# Shaping a minibinder for adenosylcobinamide kinase

The target is adenosylcobinamide kinase, a bacterial enzyme of vitamin B12 biosynthesis. The site is a largely hydrophobic stretch of strand and loop near its C-terminus.

Target sequence: MLYLITGGSGSGKSEYAENIAVSKHQLEFPDGTLYYIAAMYPYDDECRERIKKHREMRKGKGFQTIECFTNLEKLQVEKKDVVLVECMSNLLANEMYREEGRIKGRGKEGERQLEAAILDEIIRLERQAGCLVVVTNEIFSAGAEYGEETEEYLRFLGKINVFLAQMAERAEEIVYTIPVPLK

Starting binder, a helical protein of 64 residues: RLRRAAEVILRYARRSTNPEEALRVAEQFLDAYEEEVDDEDLDDELRELVAQIRELAEAYRAAQ

Structure prediction before any mutation:
Amino acid sequence: MLYLITGGSGSGKSEYAENIAVSKHQLEFPDGTLYYIAAMYPYDDECRERIKKHREMRKGKGFQTIECFTNLEKLQVEKKDVVLVECMSNLLANEMYREEGRIKGRGKEGERQLEAAILDEIIRLERQAGCLVVVTNEIFSAGAEYGEETEEYLRFLGKINVFLAQMAERAEEIVYTIPVPLK
Amino acid sequence: RLRRAAEVILRYARRSTNPEEALRVAEQFLDAYEEEVDDEDLDDELRELVAQIRELAEAYRAAQ
Repeated sequence: MLYLITGGSGSGKSEYAENIAVSKHQLEFPDGTLYYIAAMYPYDDECRERIKKHREMRKGKGFQTIECFTNLEKLQVEKKDVVLVECMSNLLANEMYREEGRIKGRGKEGERQLEAAILDEIIRLERQAGCLVVVTNEIFSAGAEYGEETEEYLRFLGKINVFLAQMAERAEEIVYTIPVPLK
Repeated sequence: RLRRAAEVILRYARRSTNPEEALRVAEQFLDAYEEEVDDEDLDDELRELVAQIRELAEAYRAAQ
């Protein structure tokens, strides 16, 4: 099962996604682990403050945090587990711009690398977990959140968002804290 | 970004085939809007969007 949650910065998407994952864990997967996959890398003080804010927001909700900046393949979970991935825009940036990242090509080569590094691993995690909740950003907000973005980054993020929207059983955009169905 | 939210919600409510979800979305927006914005602080464009959302909410209520 895959839930897709998207929205702009400050939309309330993180809290909404956390509440979905907590609810699924409590009601449907009480014997499993509730994982929070933290993809934001602490580049500078602004990033560290945002990481701290998100940690305080999820405090007491029962999440076990795993830092995973690249290579989702290293995550091994069970069918009874609930997994929240936050977020795809950070993961993509890490895979493209960090030294250890796996998406270094452009055009069709970059698309093959994107498929292997991210899309195939999301398919695997969805099969392994009982419930996978994925947070991503809308294309328009991604540029504002990370400043100037390359055209290739925005194109790849769009491909990820389309793929996730097609795959997901539930997909919602959070605007002004209001969940609006996408499908 | 109240205006962006109004645009998204209006587009969804007009094309939705689920009247309960459309009404929920419209009502949640109107409740949030009325808590944060005074009428005298509206620009004309946002006022018009809100009026259309209200009209759709009323239509969905009447259909129930």

The binder's first two helices initially lie against target residues V175, Y176, I178, P179, V180 and P181. All structures and binding effects here are computed predictions, not laboratory measurements. Each round is compared with the parent sequence, the best design so far. Substitutions always belong to the binder.

## Round 1: R24W, A32W, E36M

The binder bearing R24W, A32W and E36M is predicted to stick far worse than the parent sequence. In the parent, R24 hydrogen-bonds to the backbone of target P179, while A32 and E36 rest on target Y176, E36 also through a hydrogen bond. The variant cannot be placed reliably, but two bulky tryptophans may crowd the interface.

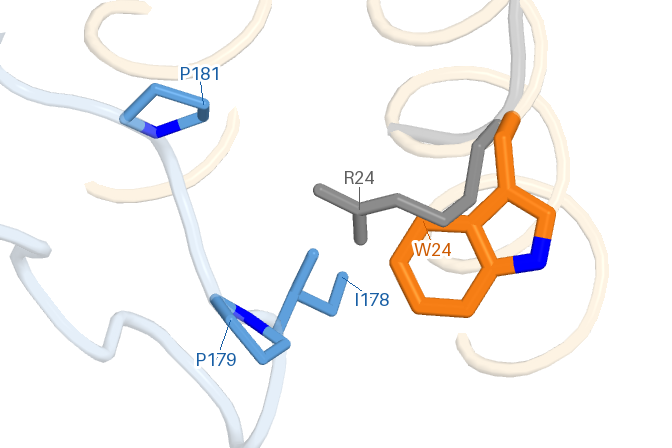
R24W overlaid on the parent's pose near target I178, P179 and P181, with the old side chain gray, the new one orange and target residues blue. Only one of the repeated predictions is pictured each time, with dashes for its possible hydrogen bonds; some don't hold up in repeat predictions, and the text doesn't count them.

## Round 2: Q28E, L56F

Together, Q28E and L56F reduce predicted binding. Q28 lies against target I178, whereas L56, in helix 3, has no stable target contact. A charge beside isoleucine could be costly, but the variant's pose is uncertain and either substitution may be responsible.

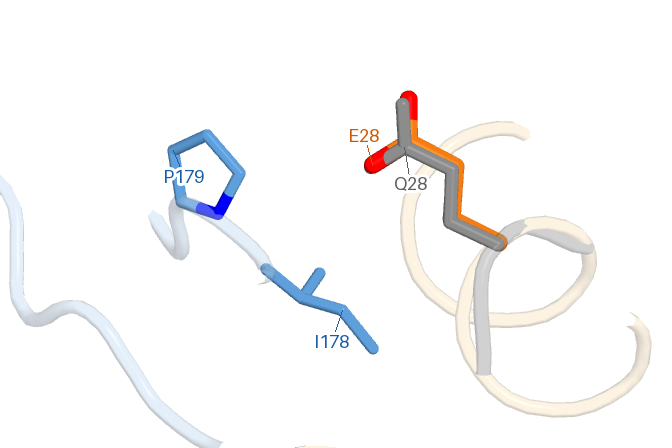
Q28E beside target I178 and P179.

## Round 3: V25F, Q28I

The V25F, Q28I variant is expected to engage the target far less strongly than its parent. V25 only grazes target I178 through P181, and Q28 meets I178. No dependable pose emerges, though phenylalanine may be too large for the gap.

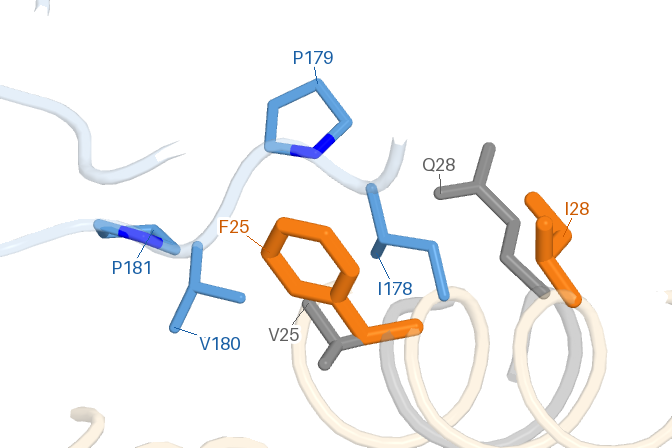
V25F and Q28I overlaid on the parent's pose near target I178 through P181.

## Round 4: R4K, Y12R, E36P

Of the parent and the R4K, Y12R, E36P variant, the better predicted binder is the parent, by far. R4 skims target E173, Y12 covers target V180 and P181, and E36 bonds to target Y176. The new contacts are unresolved, but arginine plausibly suits that nonpolar patch poorly, and proline may disrupt helix 2.

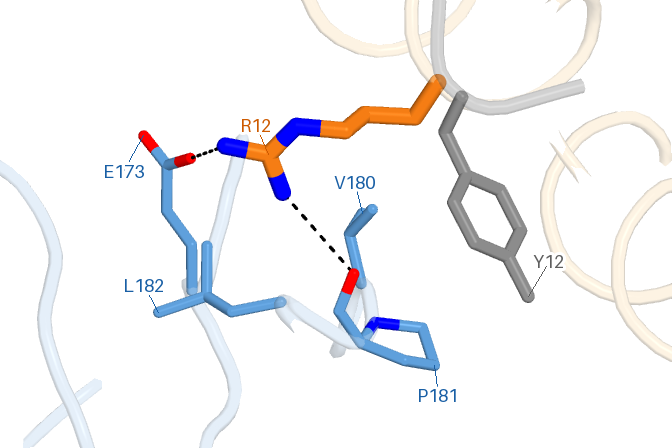
Y12R near target V180, P181 and L182.

## Round 5: E36R

Here E36R is examined, and predicted binding is essentially unaffected. Glutamate touches and hydrogen-bonds to target Y176, while arginine makes no lasting contact, suggesting that this interaction is dispensable. The parent stays.

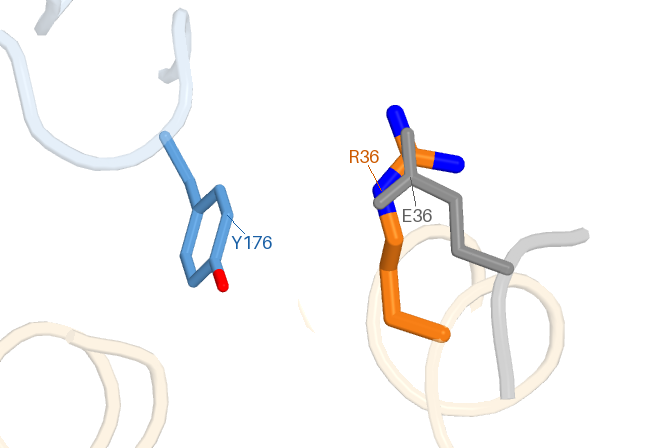
E36R near target Y176.

## Round 6: V8T, F29L

The binder bearing V8T and F29L is modelled as sticking worse than the parent. V8 sits against target V175, and F29 against target I178. Both substitutions reduce nonpolar surface, a possible explanation, although the variant's placement is unclear.

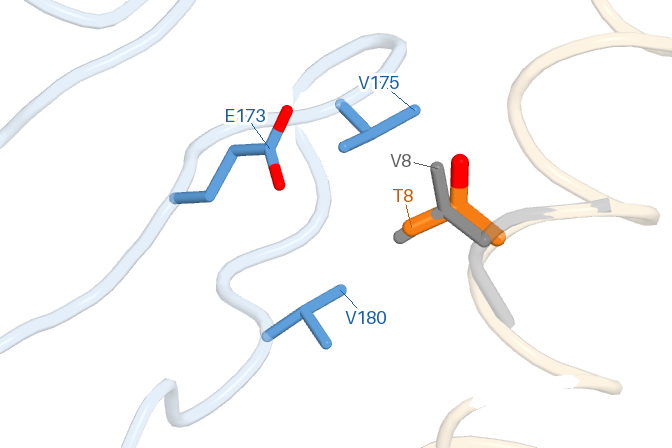
V8T near target E173, V175 and V180.

## Round 7: R24L, A32I, E36F

In this binder, R24L, A32I and E36F reduce computed binding. Positions 32 and 36 face target Y176, and leucine cannot reproduce R24's hydrogen bond to target P179. Without a trustworthy pose, the three effects cannot be separated.

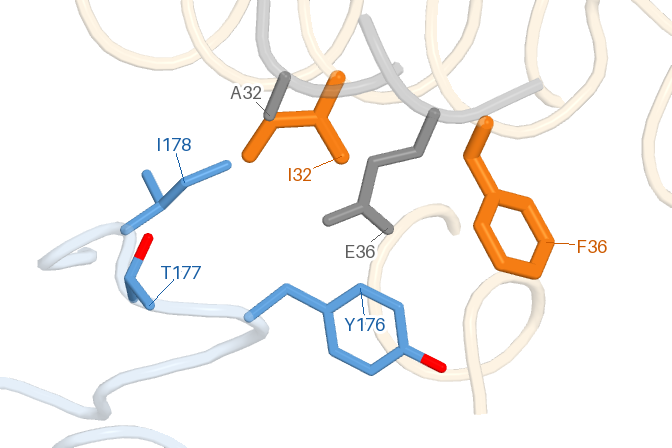
A32I and E36F near target Y176, T177 and I178.

## Round 8: L2F, I9S, Y12N

The L2F, I9S, Y12N variant is predicted to engage the target much less strongly than the parent. L2 touches target Y176, I9 spans target V175 and I178, and Y12 covers target V180 and P181. The pose becomes uncertain, perhaps because small polar serine and asparagine strip helix 1 of much of its hydrophobic face.

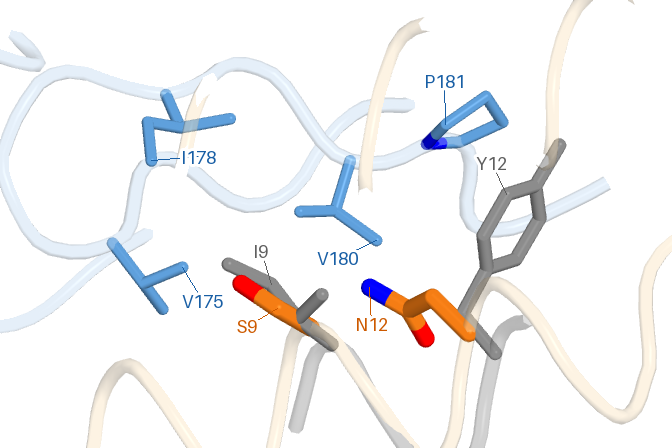
I9S and Y12N overlaid on the parent's pose near target V175, I178, V180 and P181.

## Round 9: A5L, Y12L, R24L

Between the parent and the A5L, Y12L, R24L variant, the prediction strongly favors the parent. Leucine may overfill A5's space against target V175, and it offers neither Y12's ring nor R24's hydrogen bond. These are inferences, since no convincing pose is found.

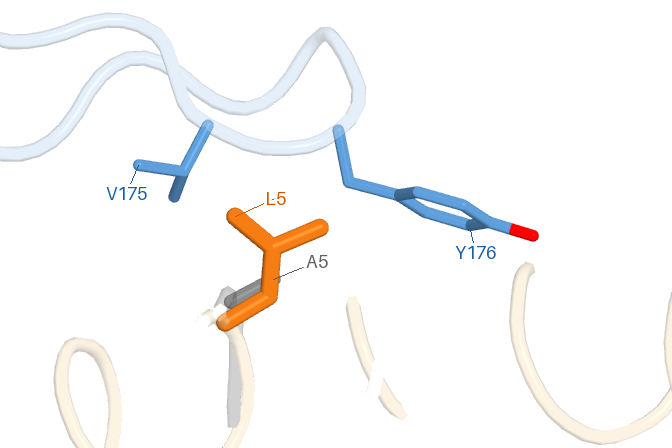
A5L overlaid on the parent's pose near target V175 and Y176.

## Round 10: A5L, Y12R, R24E

With A5L, Y12R and R24E, predicted binding is greatly diminished. The pose is again unresolved. Glutamate cannot donate R24's hydrogen bond to target P179, and arginine puts a charge by target V180 and P181. Crowding at position 5 could also contribute.

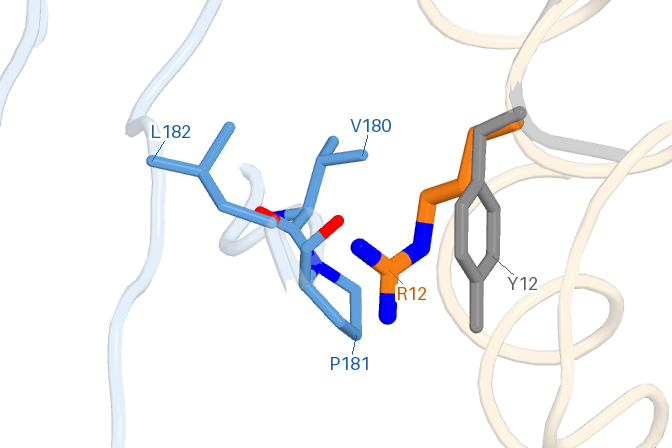
Y12R overlaid on the parent's pose near target V180, P181 and L182.

## Round 11: L2I

The binder bearing L2I is expected to stick about as well as the parent, which is retained. Both isomers rest on target Y176, so their branching appears to matter little in this loop.

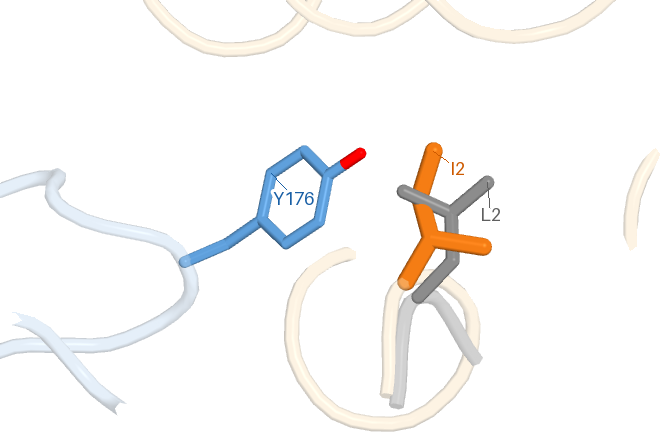
L2I beside target Y176.

## Round 12: R1S, A32L

In this binder, R1S and A32L boost predicted binding. Serine brushes target Y176, where arginine had no consistent contact. Leucine keeps alanine's contact with that ring and probably covers it more fully, though neither substitution is tested alone. Elsewhere, binder V25 settles against target V180, while A5 and I9 leave target V175. This variant becomes the parent sequence.

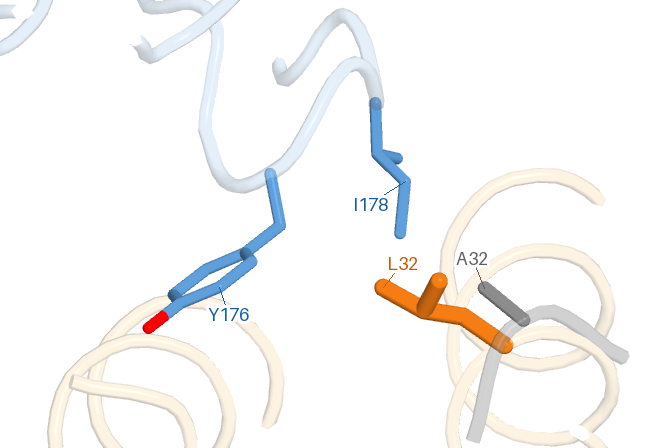
A32L beside target Y176 and I178.

## Round 13: V8K

The V8K variant is computed to engage the target more strongly than the parent. Valine touches only target V175. Lysine keeps that contact and also lies along target E173, forming a salt bridge. Its hydrocarbon stem and charged tip seem well matched to this boundary between nonpolar and acidic surface. V8K is carried forward.

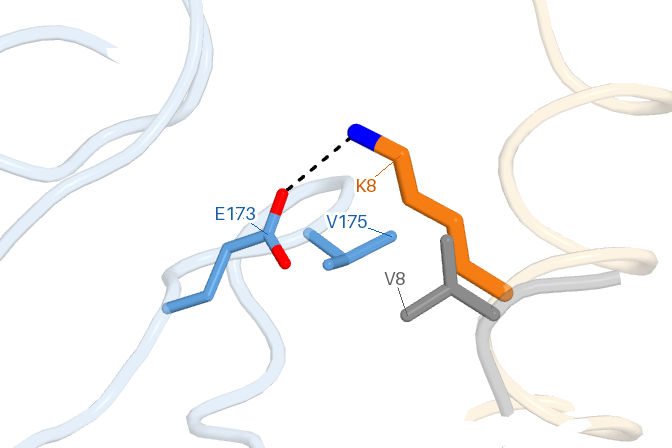
V8K beside target E173 and V175.

## Round 14: L2G, A5V, R24N

Of the parent and the L2G, A5V, R24N variant, the parent is the far better predicted binder. Position 5, by now against target Y176, adds target V175 as valine. However, glycine loses L2's hold on Y176, asparagine loses R24's bond to target P179, and binder K8 stops packing against target E173. These losses apparently outweigh the added contact.

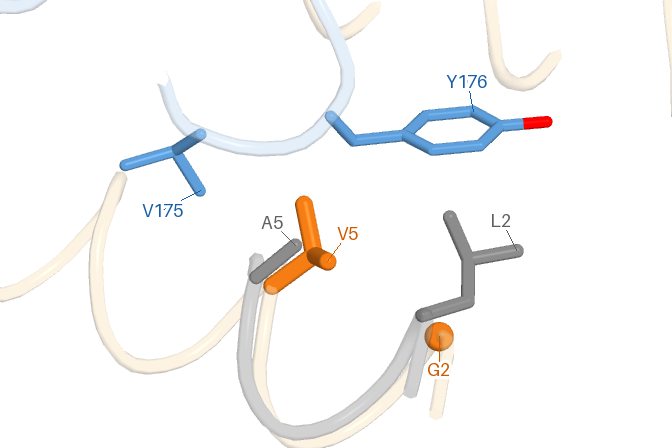
A5V and L2G near target V175 and Y176.

## Round 15: A5R, R24V, Q28K

Next come A5R, R24V and Q28K, which sharply diminish modelled binding. The variant has no reliable pose. Long, charged side chains may fit poorly against target Y176 and I178, and valine cannot supply R24's hydrogen bond to target P179.

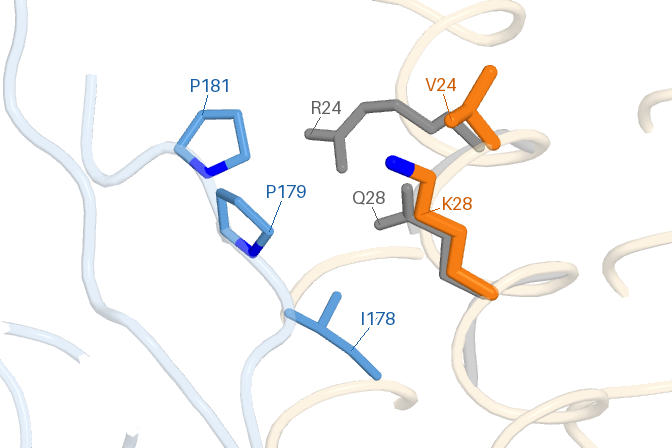
Q28K and R24V overlaid on the parent's pose near target I178, P179 and P181.

## Round 16: L46F

The binder bearing L46F is predicted to stick about as well as the parent. Neither side chain at this helix 3 position makes regular target contact. Binder E21 gains a contact with target P181 while K8 loses its packing on target E173, and the parent is kept.

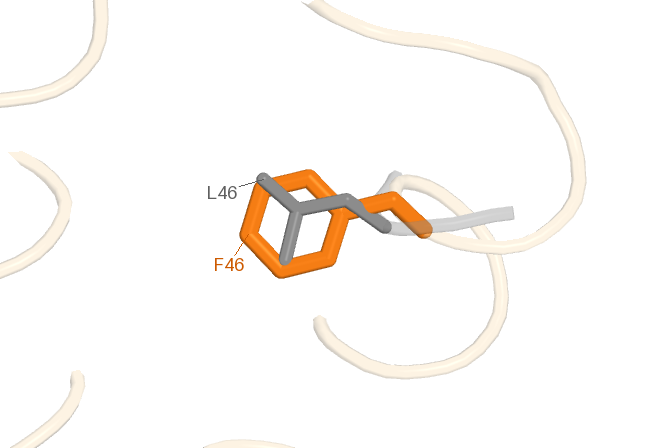
L46F, with no target residue close enough to draw.

## Round 17: N18D, L32I, Y60F

Together, N18D, L32I and Y60F boost predicted binding. Positions 18 and 60 stay out of the interface. Leucine at 32 touches target Y176, whereas isoleucine also reaches target I178. Binder I9 regains target V175, and E36 recovers its hydrogen bond to Y176. Better packing at 32 is a plausible cause, but the other two substitutions could help indirectly. All three enter the parent sequence.

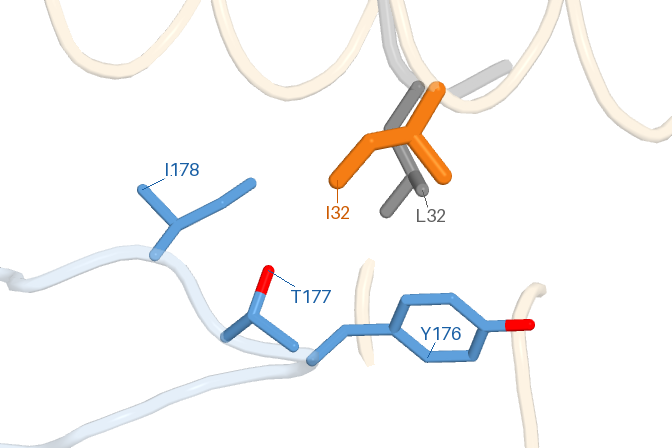
L32I beside target Y176, T177 and I178.

## Round 18: L2W

The L2W variant is expected to engage the target less strongly than the parent. Tryptophan still meets target Y176, but binder K8 loses target V175, I9 loses target I178, and E36 loses its hydrogen bond. The larger side chain seems to push the interface out of alignment.

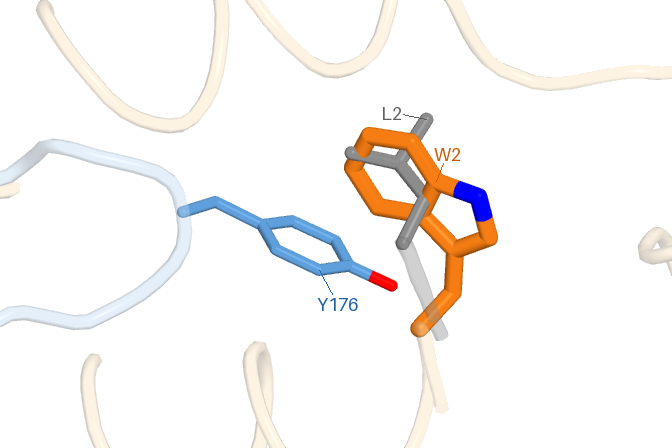
L2W beside target Y176.

## What this target wants from a binder

The best design comes from round 17 and carries R1S, V8K, N18D, A32I and Y60F. It is predicted to bind far better than the starting binder, with a confidently modelled interface.

Final sequence: SLRRAAEKILRYARRSTDPEEALRVAEQFLDIYEEEVDDEDLDDELRELVAQIRELAEAFRAAQ

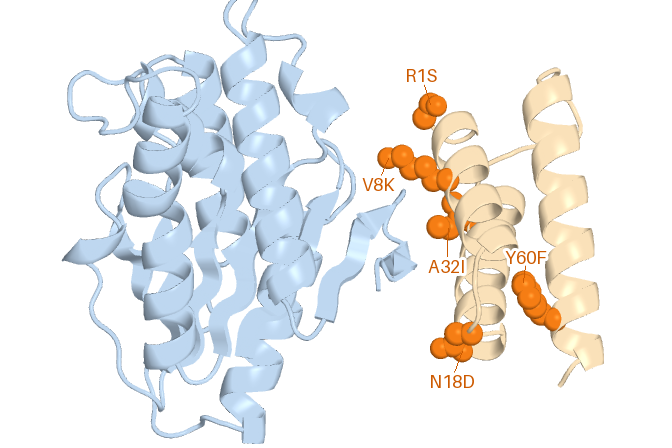
The final complex, with the target pale blue, the binder pale orange and side chains that differ from the start as orange spheres.

The predictions favor a close-fitting hydrophobic face. Binder L2, A5 and I32 surround target Y176, while I9, V25, Q28, F29 and I32 gather around target I178. Medium-sized aliphatic side chains suit positions 2, 9 and 32, with small ones retained at 5 and 25 and aromatic rings at 29 and at 12, which covers target V180 and P181.

At the edges, the predictions favor lysine at 8, which lies on target V175 and, in the final model, forms salt bridges with target E173 and E138. They also support keeping R24 for its bond to the backbone of target P179, although every unfavorable replacement comes with other substitutions. E36 appears less important.

Tryptophan at 2 is disfavored on its own. Combined substitutions also argue, less conclusively, against extra bulk at 5 or 25, small polar residues at 9 or 12, and charges at 12 or 28.